# Editing a nanobody against a thioredoxin domain-containing protein

The target is a thioredoxin domain-containing protein, or possibly one domain of it. Its site combines a helix bearing exposed hydrophobic side chains with neighbouring loops that offer hydrogen-bond partners. All structures and binding effects here, however plausible, are computed predictions rather than measurements.

Target sequence: MSGTTTVARKRTTRKTLLEPTSRETAEKYQAPRLEIPVTAERDHIEGPVNASLTLVEYGDYQCPYCGAAYPEVKKVQKELGSELRFVFRNFPLTNMHEHAMNAAETAEAASTQGKFWPMHDFLYEHQAALGDPSVALGYAKKLGLDTQRFEREIAQHMYQKRIKDDFMGGVRSGVNGTPTFYVNGVRHDEDAVAKALIEALNHTK

Starting nanobody (VHH) sequence: QVQLQESGGGLVQPGGSLRLSCAASGSLEDMALVGWYRQPPGKQREWVATILHDGFTIYADSVKGRFAISRDNAKNTVYLQMNDLKPEDTAVYYCNAMLDRDSSWGQGTQVTVSS

Predicted starting complex, target first:
Amino acid sequence: MSGTTTVARKRTTRKTLLEPTSRETAEKYQAPRLEIPVTAERDHIEGPVNASLTLVEYGDYQCPYCGAAYPEVKKVQKELGSELRFVFRNFPLTNMHEHAMNAAETAEAASTQGKFWPMHDFLYEHQAALGDPSVALGYAKKLGLDTQRFEREIAQHMYQKRIKDDFMGGVRSGVNGTPTFYVNGVRHDEDAVAKALIEALNHTK
Amino acid sequence: QVQLQESGGGLVQPGGSLRLSCAASGSLEDMALVGWYRQPPGKQREWVATILHDGFTIYADSVKGRFAISRDNAKNTVYLQMNDLKPEDTAVYYCNAMLDRDSSWGQGTQVTVSS
């Protein structure tokens, strides 16, 4: 099921948008489960691959709500330490966010040179600069990337299939907006704030 | 804030066809995607089909080849053509439109496939 997640406490004032509206349907409602399993072979994982807690984000680098969730995820990672693995998957909303696909391609190009997470962090920390490719290129140089390869791969859209596969997997999993979080495989329909995420992670352990 | 209304459900024999409509109060051009979901009796709501902003379509394996999603931007309506219906297709069918952060749900339309 695709609907909306995490900010549900505030979003319950929008019940017709996020939740079933009949009492019977509401009583049987269960949050969607992640359809695409986490694997070390495919996923960008931050933290121990075998951590007991898993947080998956479907996100868009240009989305201001994903930008607001970014520091909250960092708080979750700091609090839970080695108990948590964090997984980021692409969900660019290209009809609304002109630079979202390019930003996703930028992170993936850095990934194949071993620098996904530094570039991921940089893109969220500098969302205002997403329309200027020289900014990400300058950071790629700082990271020691082969910048000719980096630029060529982005220009050739080498990672668009992977990014579209992430997007379609998110649709199948019930992604209902960005960011959408899955806590131990279950879509998080509460607020995307650190306290709520930590509580959900610990309760589904 | 988009309002959605499903219609076209009903009772049909196995092998029959129905066409569901999802009328939106806003422009389909503003929606990242529109999807159909269904909730079979006693089961969780499950994804059926999605049409993206650019017209690309995606289907659940259980309906691929039998169902077709389409849209008419002039009427702000998304359709689900359901062919070769089976008893396991019996469910309340919901449409969902996703914007940027949140999505809108309709109230649902009942489809019953029985011999």
């Amino acid at each position: 099921m695709s609907g909306t997640t995490t900010v549900a406490r505030k979003r319950t004032t929008r019940k017709t948008l996020l939740e079933p509206t009949s009492r019977e349907t509401a009583e049987k409602y269960q949050a969607p489960r992640l359809e695409i399993p986490v694997t070390a072979e495919r996923d960008h994982i931050e933290g121990p691959v075998n951590a007991s807690l898993t947080l998956v984000e479907y996100g868009d680098y240009q989305c201001p709500y994903c930008g607001a969730a970014y520091p909250e995820v960092k708080k979750v990672q700091k609090e839970l330490g080695s108990e948590l693995r964090f997984v980021f998957r692409n969900f660019p909303l290209t009809n609304m966010h002109e630079h979202a696909m390019n930003a996703a391609e930028t992170a993936e190009a850095a990934s194949t040179q071993g620098k996904f997470w530094p570039m991921h962090d940089f893109l969220y920390e500098h969302q205002a600069a997403l329309g200027d490719p020289s900014v990400a290129l300058g950071y790629a140089k700082k990271l020691g990337l082969d910048t000719q390869r980096f630029e060529r791969e982005i220009a050739q859209h080498m990672y668009q299939k992977r990014i579209k596969d992430d997007f379609m997997g998110g649709v199948r999993s019930g992604v209902n907006g960005t960011p959408t979080f899955y806590v131990n495989g279950v879509r998080h329909d509460e607020d995307a704030v650190a306290k709520a995420l930590i509580e959900a992670l610990n309760h589904t352990k | 804030q988009v309002q959605l209304q499903e219609s076209g459900g009903g009772l049909v024999q196995p092998g029959g066809s129905l066409r569901l409509s999802c009328a939106a109060s806003g422009s389909l051009e503003d929606m990242a995607l529109v999807g159909w979901y269904r909730q079979p009796p006693g089961k969780q709501r499950e994804w059926v089909a999605t049409i993206l902003h650019d017209g690309f379509t995606i289907y659940a394996d259980s309906v691929k080849g039998r169902f077709a999603i389409s849209r008419d931007n002039a009427k702000n309506t998304v359709y689900l053509q359901m062919n070769d219906l089976k008893p396991e297709d019996t469910a309340v069918y919901y449409c969902n439109a996703m914007l940027d952060r949140d999505s809108s749900w309709g109230q649902g339309t009942q489809v019953t496939v029985s011999s």

Numbering runs sequentially along each chain, without an antibody scheme. Initially, binder L33, W47, T50, L52, F56 and I58 cover the target helix at F167, M168, V171 and R172. The binder's third binding loop, CDR3, reaches the target loops around F91, M96 and N176.

## Round 1: M98W

Problem: What happens when a CDR3 methionine becomes tryptophan?

Solution: Predicted affinity falls, and the starting design remains the running best. Binder M98 rests against target F91, N176 and G177, whereas the variant cannot be placed reliably. A rigid double ring may not fit where a flexible chain does.

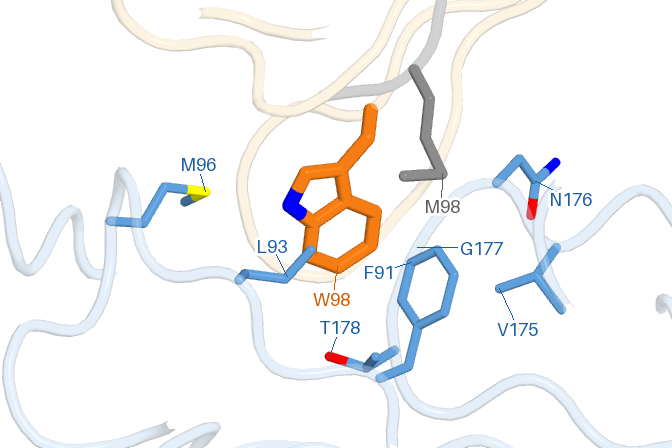
M98W near target F91, N176 and G177, with the old side chain gray, the new one orange and target residues blue. Throughout, dashed lines are the polar contacts of just the one model drawn; some don't hold up in repeat predictions, and the text doesn't count them.

## Round 2: I58T and S103L

Problem: How does a more polar residue in CDR2 combine with a more hydrophobic one in CDR3?

Solution: The pair lowers predicted affinity and is dropped. Binder I58 lies against target M168, while binder S103 only grazes target N176. Threonine may cover the methionine less well, but the variant's placement is uncertain and neither edit is isolated.

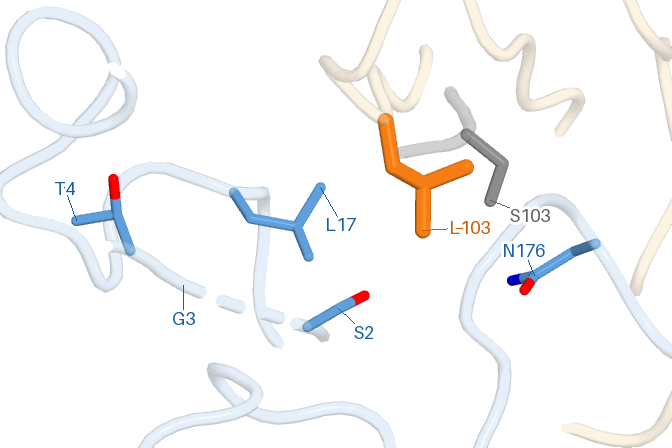
S103L with target T4, L17 and N176.

## Round 3: D102G

Problem: What follows from replacing a CDR3 aspartate with glycine?

Solution: Predicted affinity falls, so the aspartate stays. Binder D102 only brushes target R11 and N176, and no dependable complex emerges for the variant. Such faint contacts explain little, though glycine might loosen the loop.

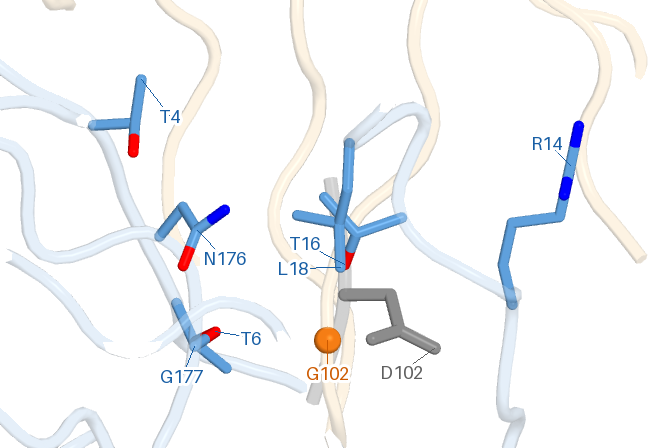
D102G with target R14, N176 and G177.

## Round 4: L99I

Problem: Does moving a side-chain branch in CDR3 matter?

Solution: Predicted affinity falls, and leucine is retained. Binder L99 makes marginal contact with target L93 and M96, and the variant has no trustworthy pose. Branching nearer the backbone could alter the loop's shape, but the contacts give no clear cause.

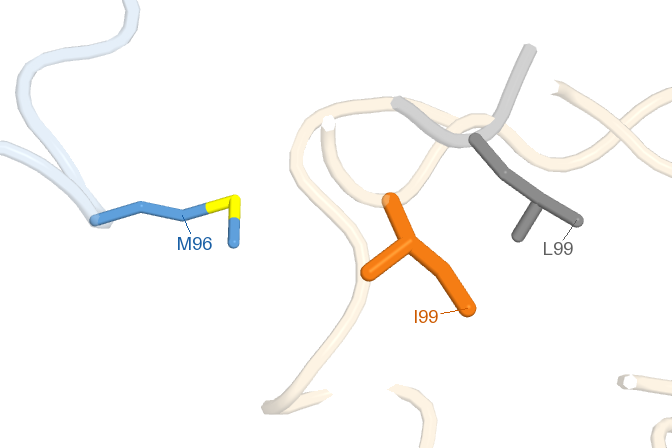
L99I beside target M96.

## Round 5: D30H and R101L

Problem: What comes of replacing charged residues in CDR1 and CDR3?

Solution: Predicted affinity falls, and neither edit is kept. Binder D30 skims target N95 and M96, while binder R101 leans on target V7 and Y65. Leucine may lack arginine's reach, although the new contacts are uncertain and either edit could be responsible.

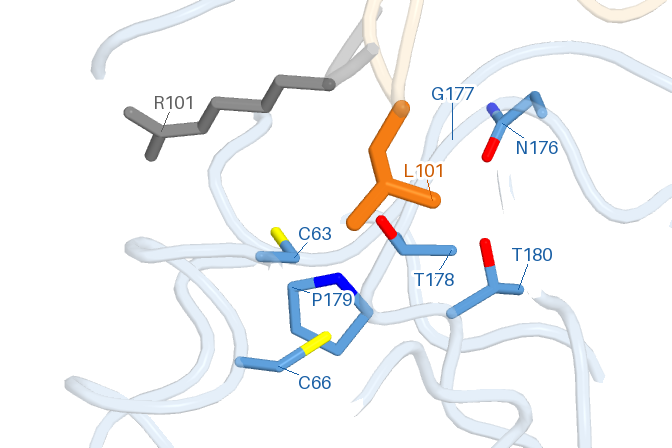
R101L, overlaid on the earlier design's pose, with target C63, C66 and T178.

## Round 6: M31S and H53S

Problem: How do small serines fare in CDR1 and CDR2?

Solution: Together they lower predicted affinity, leaving the running best unchanged. Binder H53 sits against target N95, which binder M31 just reaches. Shorter side chains may leave that asparagine uncovered, but the variant's position is too uncertain to tell.

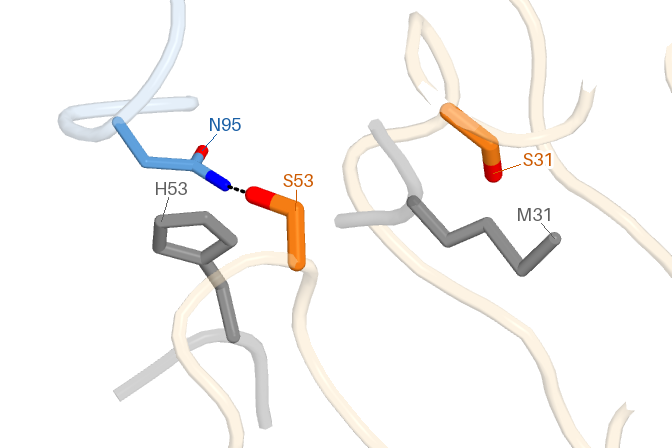
M31S and H53S around target N95.

## Round 7: D100E and R101K

Problem: What do two charge-preserving edits in CDR3 do?

Solution: Predicted affinity rises sharply, and this becomes the running best. Binder D100 contacts target M96 and forms a backbone hydrogen bond with target T178. The longer E100 keeps both, packs against target C63, Y65, L93 and H97, and hydrogen-bonds to H97. Binder K101 retains arginine's contact with target Y65 but not V7.

The pose shifts, and binder S103 gains a backbone hydrogen bond with target N176. Glutamate's extra methylene plausibly brings its carboxylate within reach of the histidine, though this round alone cannot separate the edits.

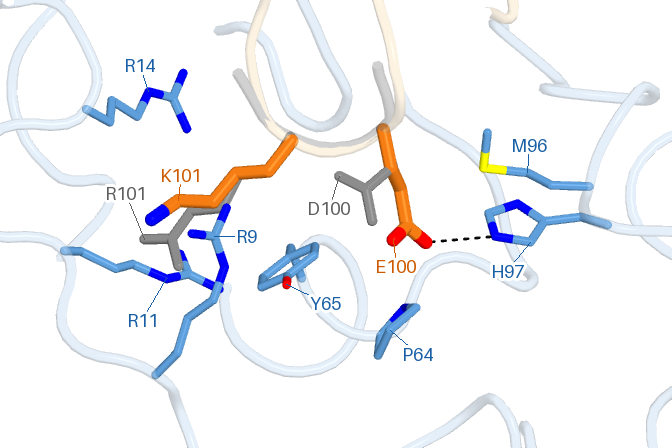
D100E and R101K with target Y65, M96 and H97.

## Round 8: D30S and L33G

Problem: What is the effect of trimming two CDR1 side chains?

Solution: Predicted affinity rises, and both edits join the running best. Binder S30 still grazes target M96 but no longer N95, and G33 gives up leucine's packing against target F167.

The binder settles differently: its M31 backbone hydrogen-bonds to target N95, and its L99 backbone pairs with that of target N176. Meanwhile, binder M98 loses target G177, and binder E100 loses target C63 and L93. The benefit may come from this repositioning, since the new residues contribute little direct contact.

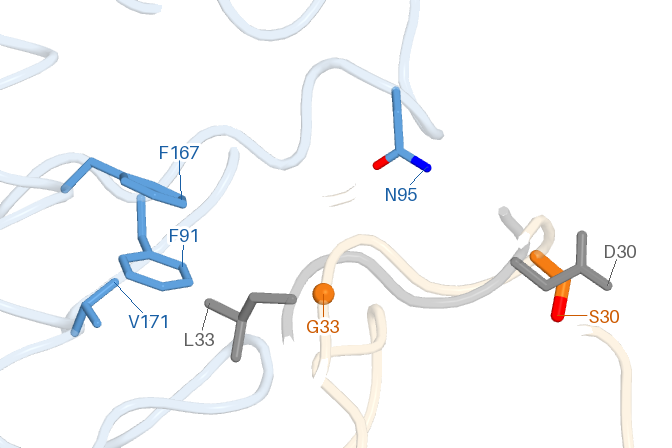
D30S and L33G with target F91, N95, F167 and V171.

## Round 9: K101R

Problem: What happens when this CDR3 lysine returns to arginine?

Solution: Predicted affinity holds about level, and lysine stays. The pose moves, but either long, positive side chain lies against target Y65. This suggests that D100E supplies most of the gain in round 7.

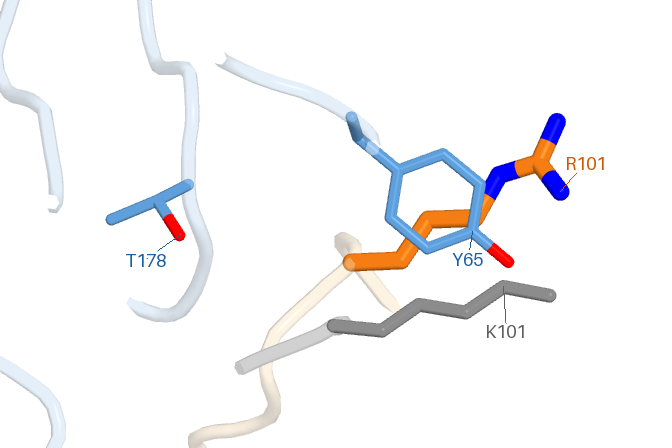
K101R with target Y65 and T178.

## Round 10: M98S

Problem: How does serine compare with methionine in CDR3?

Solution: Predicted affinity falls steeply, and the edit is discarded. In the running best, binder M98 nestles among target F91, L93, F167 and N176, while the variant finds no reliable placement. Small, polar serine probably leaves this largely hydrophobic hollow unfilled.

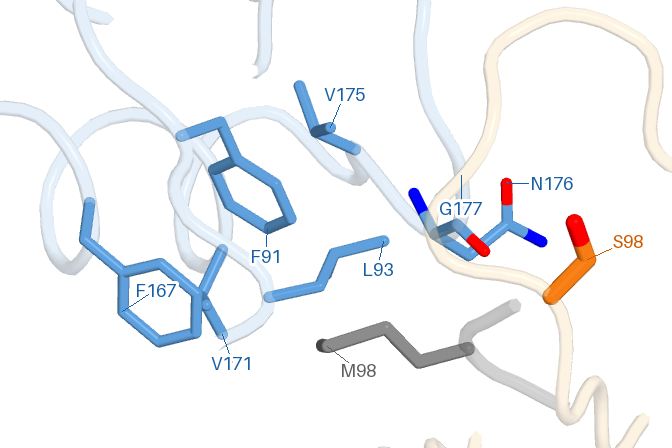
M98S, overlaid on the earlier design's pose, with target F91, L93, F167 and N176.

## Round 11: M31Y and L52E

Problem: What results from an aromatic ring in CDR1 and an acid in CDR2?

Solution: A large fall in predicted affinity rules out the pair. Binder Y31 preserves the backbone hydrogen bond to target N95, and binder E52, like leucine, meets target F167. Binder D102 gains a hydrogen bond to target N176, while binder I58 loses target V171. Burying a charge against phenylalanine is a plausible cost, though tyrosine may also contribute.

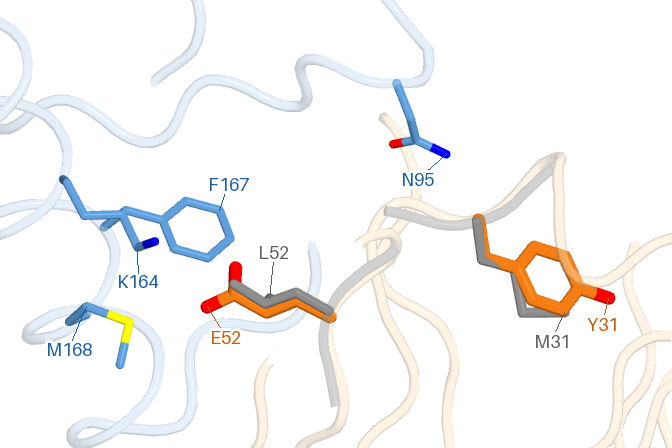
M31Y and L52E with target N95, K164, F167 and M168.

## Round 12: M98W

Problem: How does tryptophan fare at this CDR3 position in the current running best?

Solution: Predicted affinity falls sharply, so methionine remains. Binder W98 keeps contact with target F91, F167 and N176 but trades L93 for V171. Binder N96 gains a hydrogen bond to target N176, while binder L99 loses its backbone bond to that residue. The bulky ring seems to disturb the neighbouring backbone pairing.

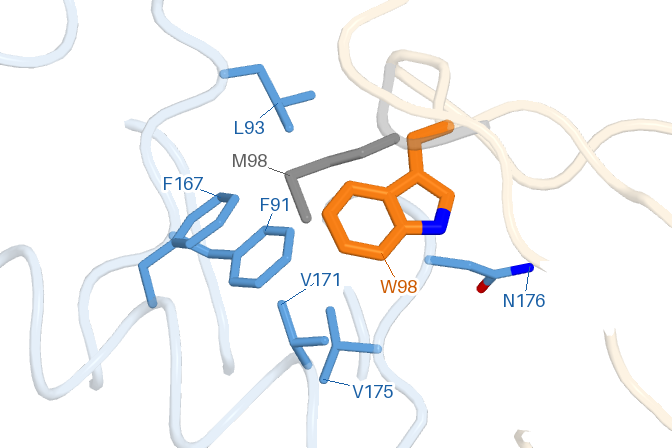
M98W with target F91, L93, F167, V171 and N176.

## Round 13: L99G and K101L

Problem: What happens when CDR3 loses one leucine and gains another?

Solution: Predicted affinity falls, and the running best stands. Binder G99 keeps the backbone bond with target N176 and adds one with T178, while binder L101 still meets target Y65. Binder N96 gains a hydrogen bond to target N176, but binder I58 leaves target V171. Added flexibility or the lost positive charge may outweigh the new bonds.

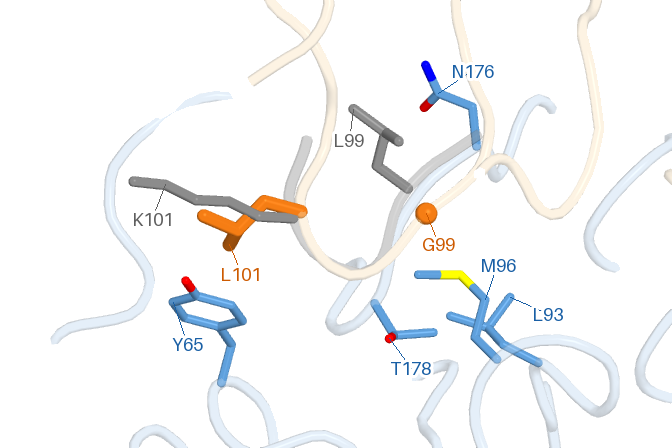
L99G and K101L with target Y65, N176 and T178.

## Round 14: K101W

Problem: How does an aromatic side chain compare with this CDR3 lysine?

Solution: It lowers predicted affinity and is not kept. Binder W101 rests on target Y65 as lysine does, though the pose shifts. That shared contact does not explain the loss, but the position may prefer a flexible, positive side chain.

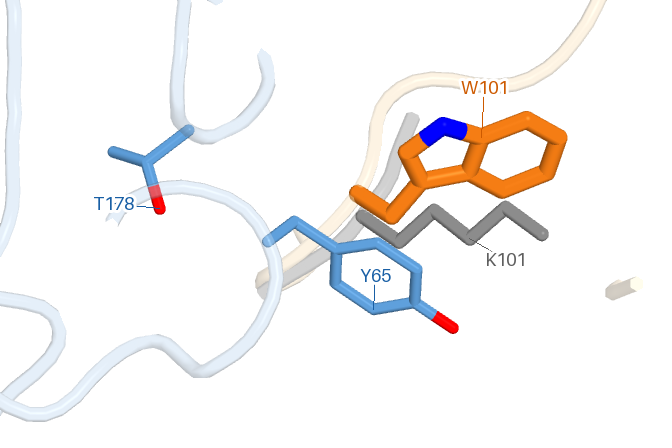
K101W with target Y65 and T178.

## Round 15: M98W and L99R

Problem: What do two larger neighbours do in CDR3?

Solution: Predicted affinity falls a long way, and both are rejected. In a shifted pose, binder W98 keeps target F91 and N176 but loses L93 and F167. Binder R99 lies against target M96 and lacks leucine's backbone bond with target N176. Binder N96 now hydrogen-bonds to target N176 and binder E100 regains target L93, apparently without offsetting those losses.

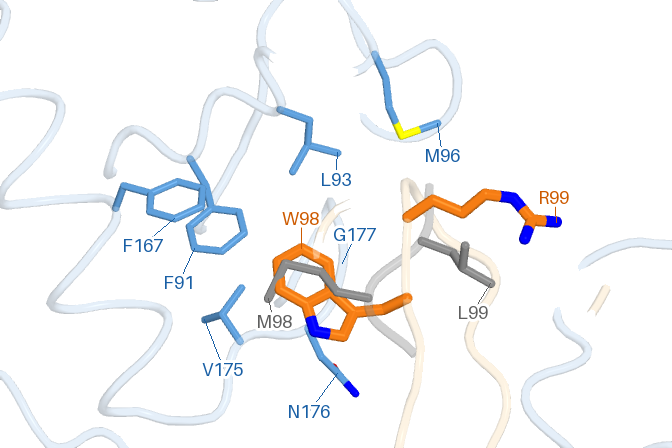
M98W and L99R, with the old binder overlaid on the new pose, near target F91, M96, F167 and N176.

## Round 16: D102N

Problem: What follows when a CDR3 acid becomes its neutral amide?

Solution: Predicted affinity rises, giving a new running best. Binder D102 forms a salt bridge with target R187. N102 instead hydrogen-bonds to target T180 and R187 and to the backbone of G177 and P179, while packing against G177. Elsewhere, binder Q44 gains contact with target P32, and binder N96 hydrogen-bonds to target N176.

An amide can donate hydrogen bonds as well as accept them, which probably suits this target loop better than a carboxylate does.

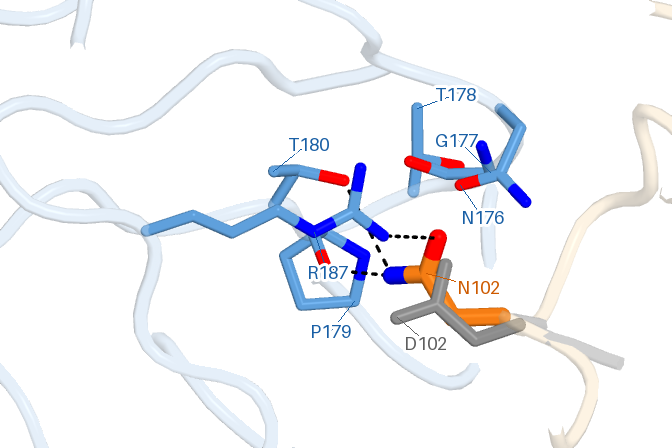
D102N with target G177, P179, T180 and R187.

## Round 17: T50F and A97T

Problem: What is the effect of adding bulk in CDR2 and near the base of CDR3?

Solution: Predicted affinity falls heavily, and neither edit is carried forward. Binder T50 sits against target V171, and binder A97 lightly touches target N176. The variant cannot be positioned with confidence. Phenylalanine may crowd the target helix, but its effect is not separated from threonine's.

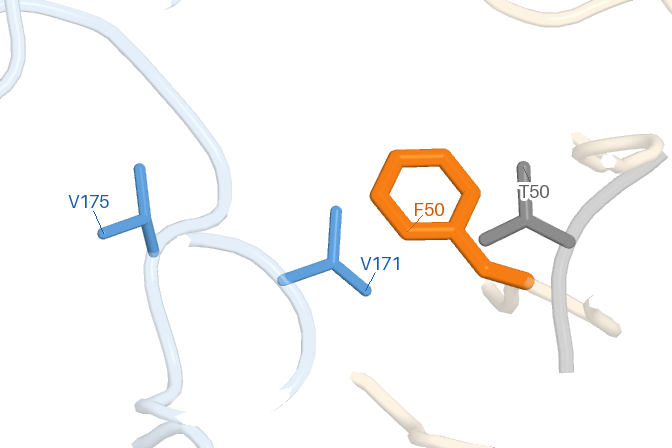
T50F with target V171 and V175.

## The resulting design

The best design overall comes from round 16 and carries D30S, L33G, D100E, R101K and D102N. Its predicted affinity is far above that of the start, and its interface is modelled with confidence.

Final sequence: QVQLQESGGGLVQPGGSLRLSCAASGSLESMAGVGWYRQPPGKQREWVATILHDGFTIYADSVKGRFAISRDNAKNTVYLQMNDLKPEDTAVYYCNAMLEKNSSWGQGTQVTVSS

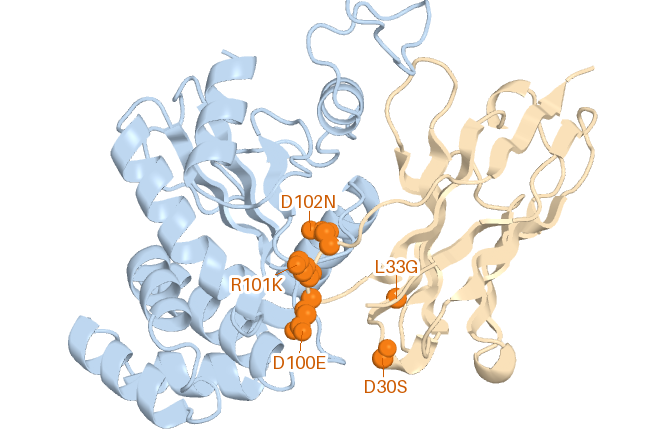
The final complex, with the target pale blue, the binder pale orange and side chains that differ from the start as orange spheres.

## What does this target want from a binder?

The predictions favor a CDR3 that combines hydrophobic fit with well-placed hydrogen bonds. Flexible methionine at binder position 98 fits among target F91, L93 and F167, while binder L99 pairs its backbone with target N176 and T178. Glutamate at binder position 100 reaches target H97, lysine or arginine at 101 lies on target Y65, and asparagine at 102 bonds to target G177, P179, T180 and R187.

Alongside, binder W47, T50, L52, F56 and I58 cover the target helix with uncharged, mostly hydrophobic side chains. Binder framework residues Q39, Q44 and R45 extend the interface to target Q30, P32, R33 and D189. Small residues at binder positions 30 and 33 are favored as a pair.

The predictions disfavor tryptophan or serine at binder position 98 and tryptophan at 101, as well as isoleucine at 99 and glycine at 102 in the starting design. Charge at binder position 52 and bulk at 50 also look unfavorable, though that evidence comes only from paired edits.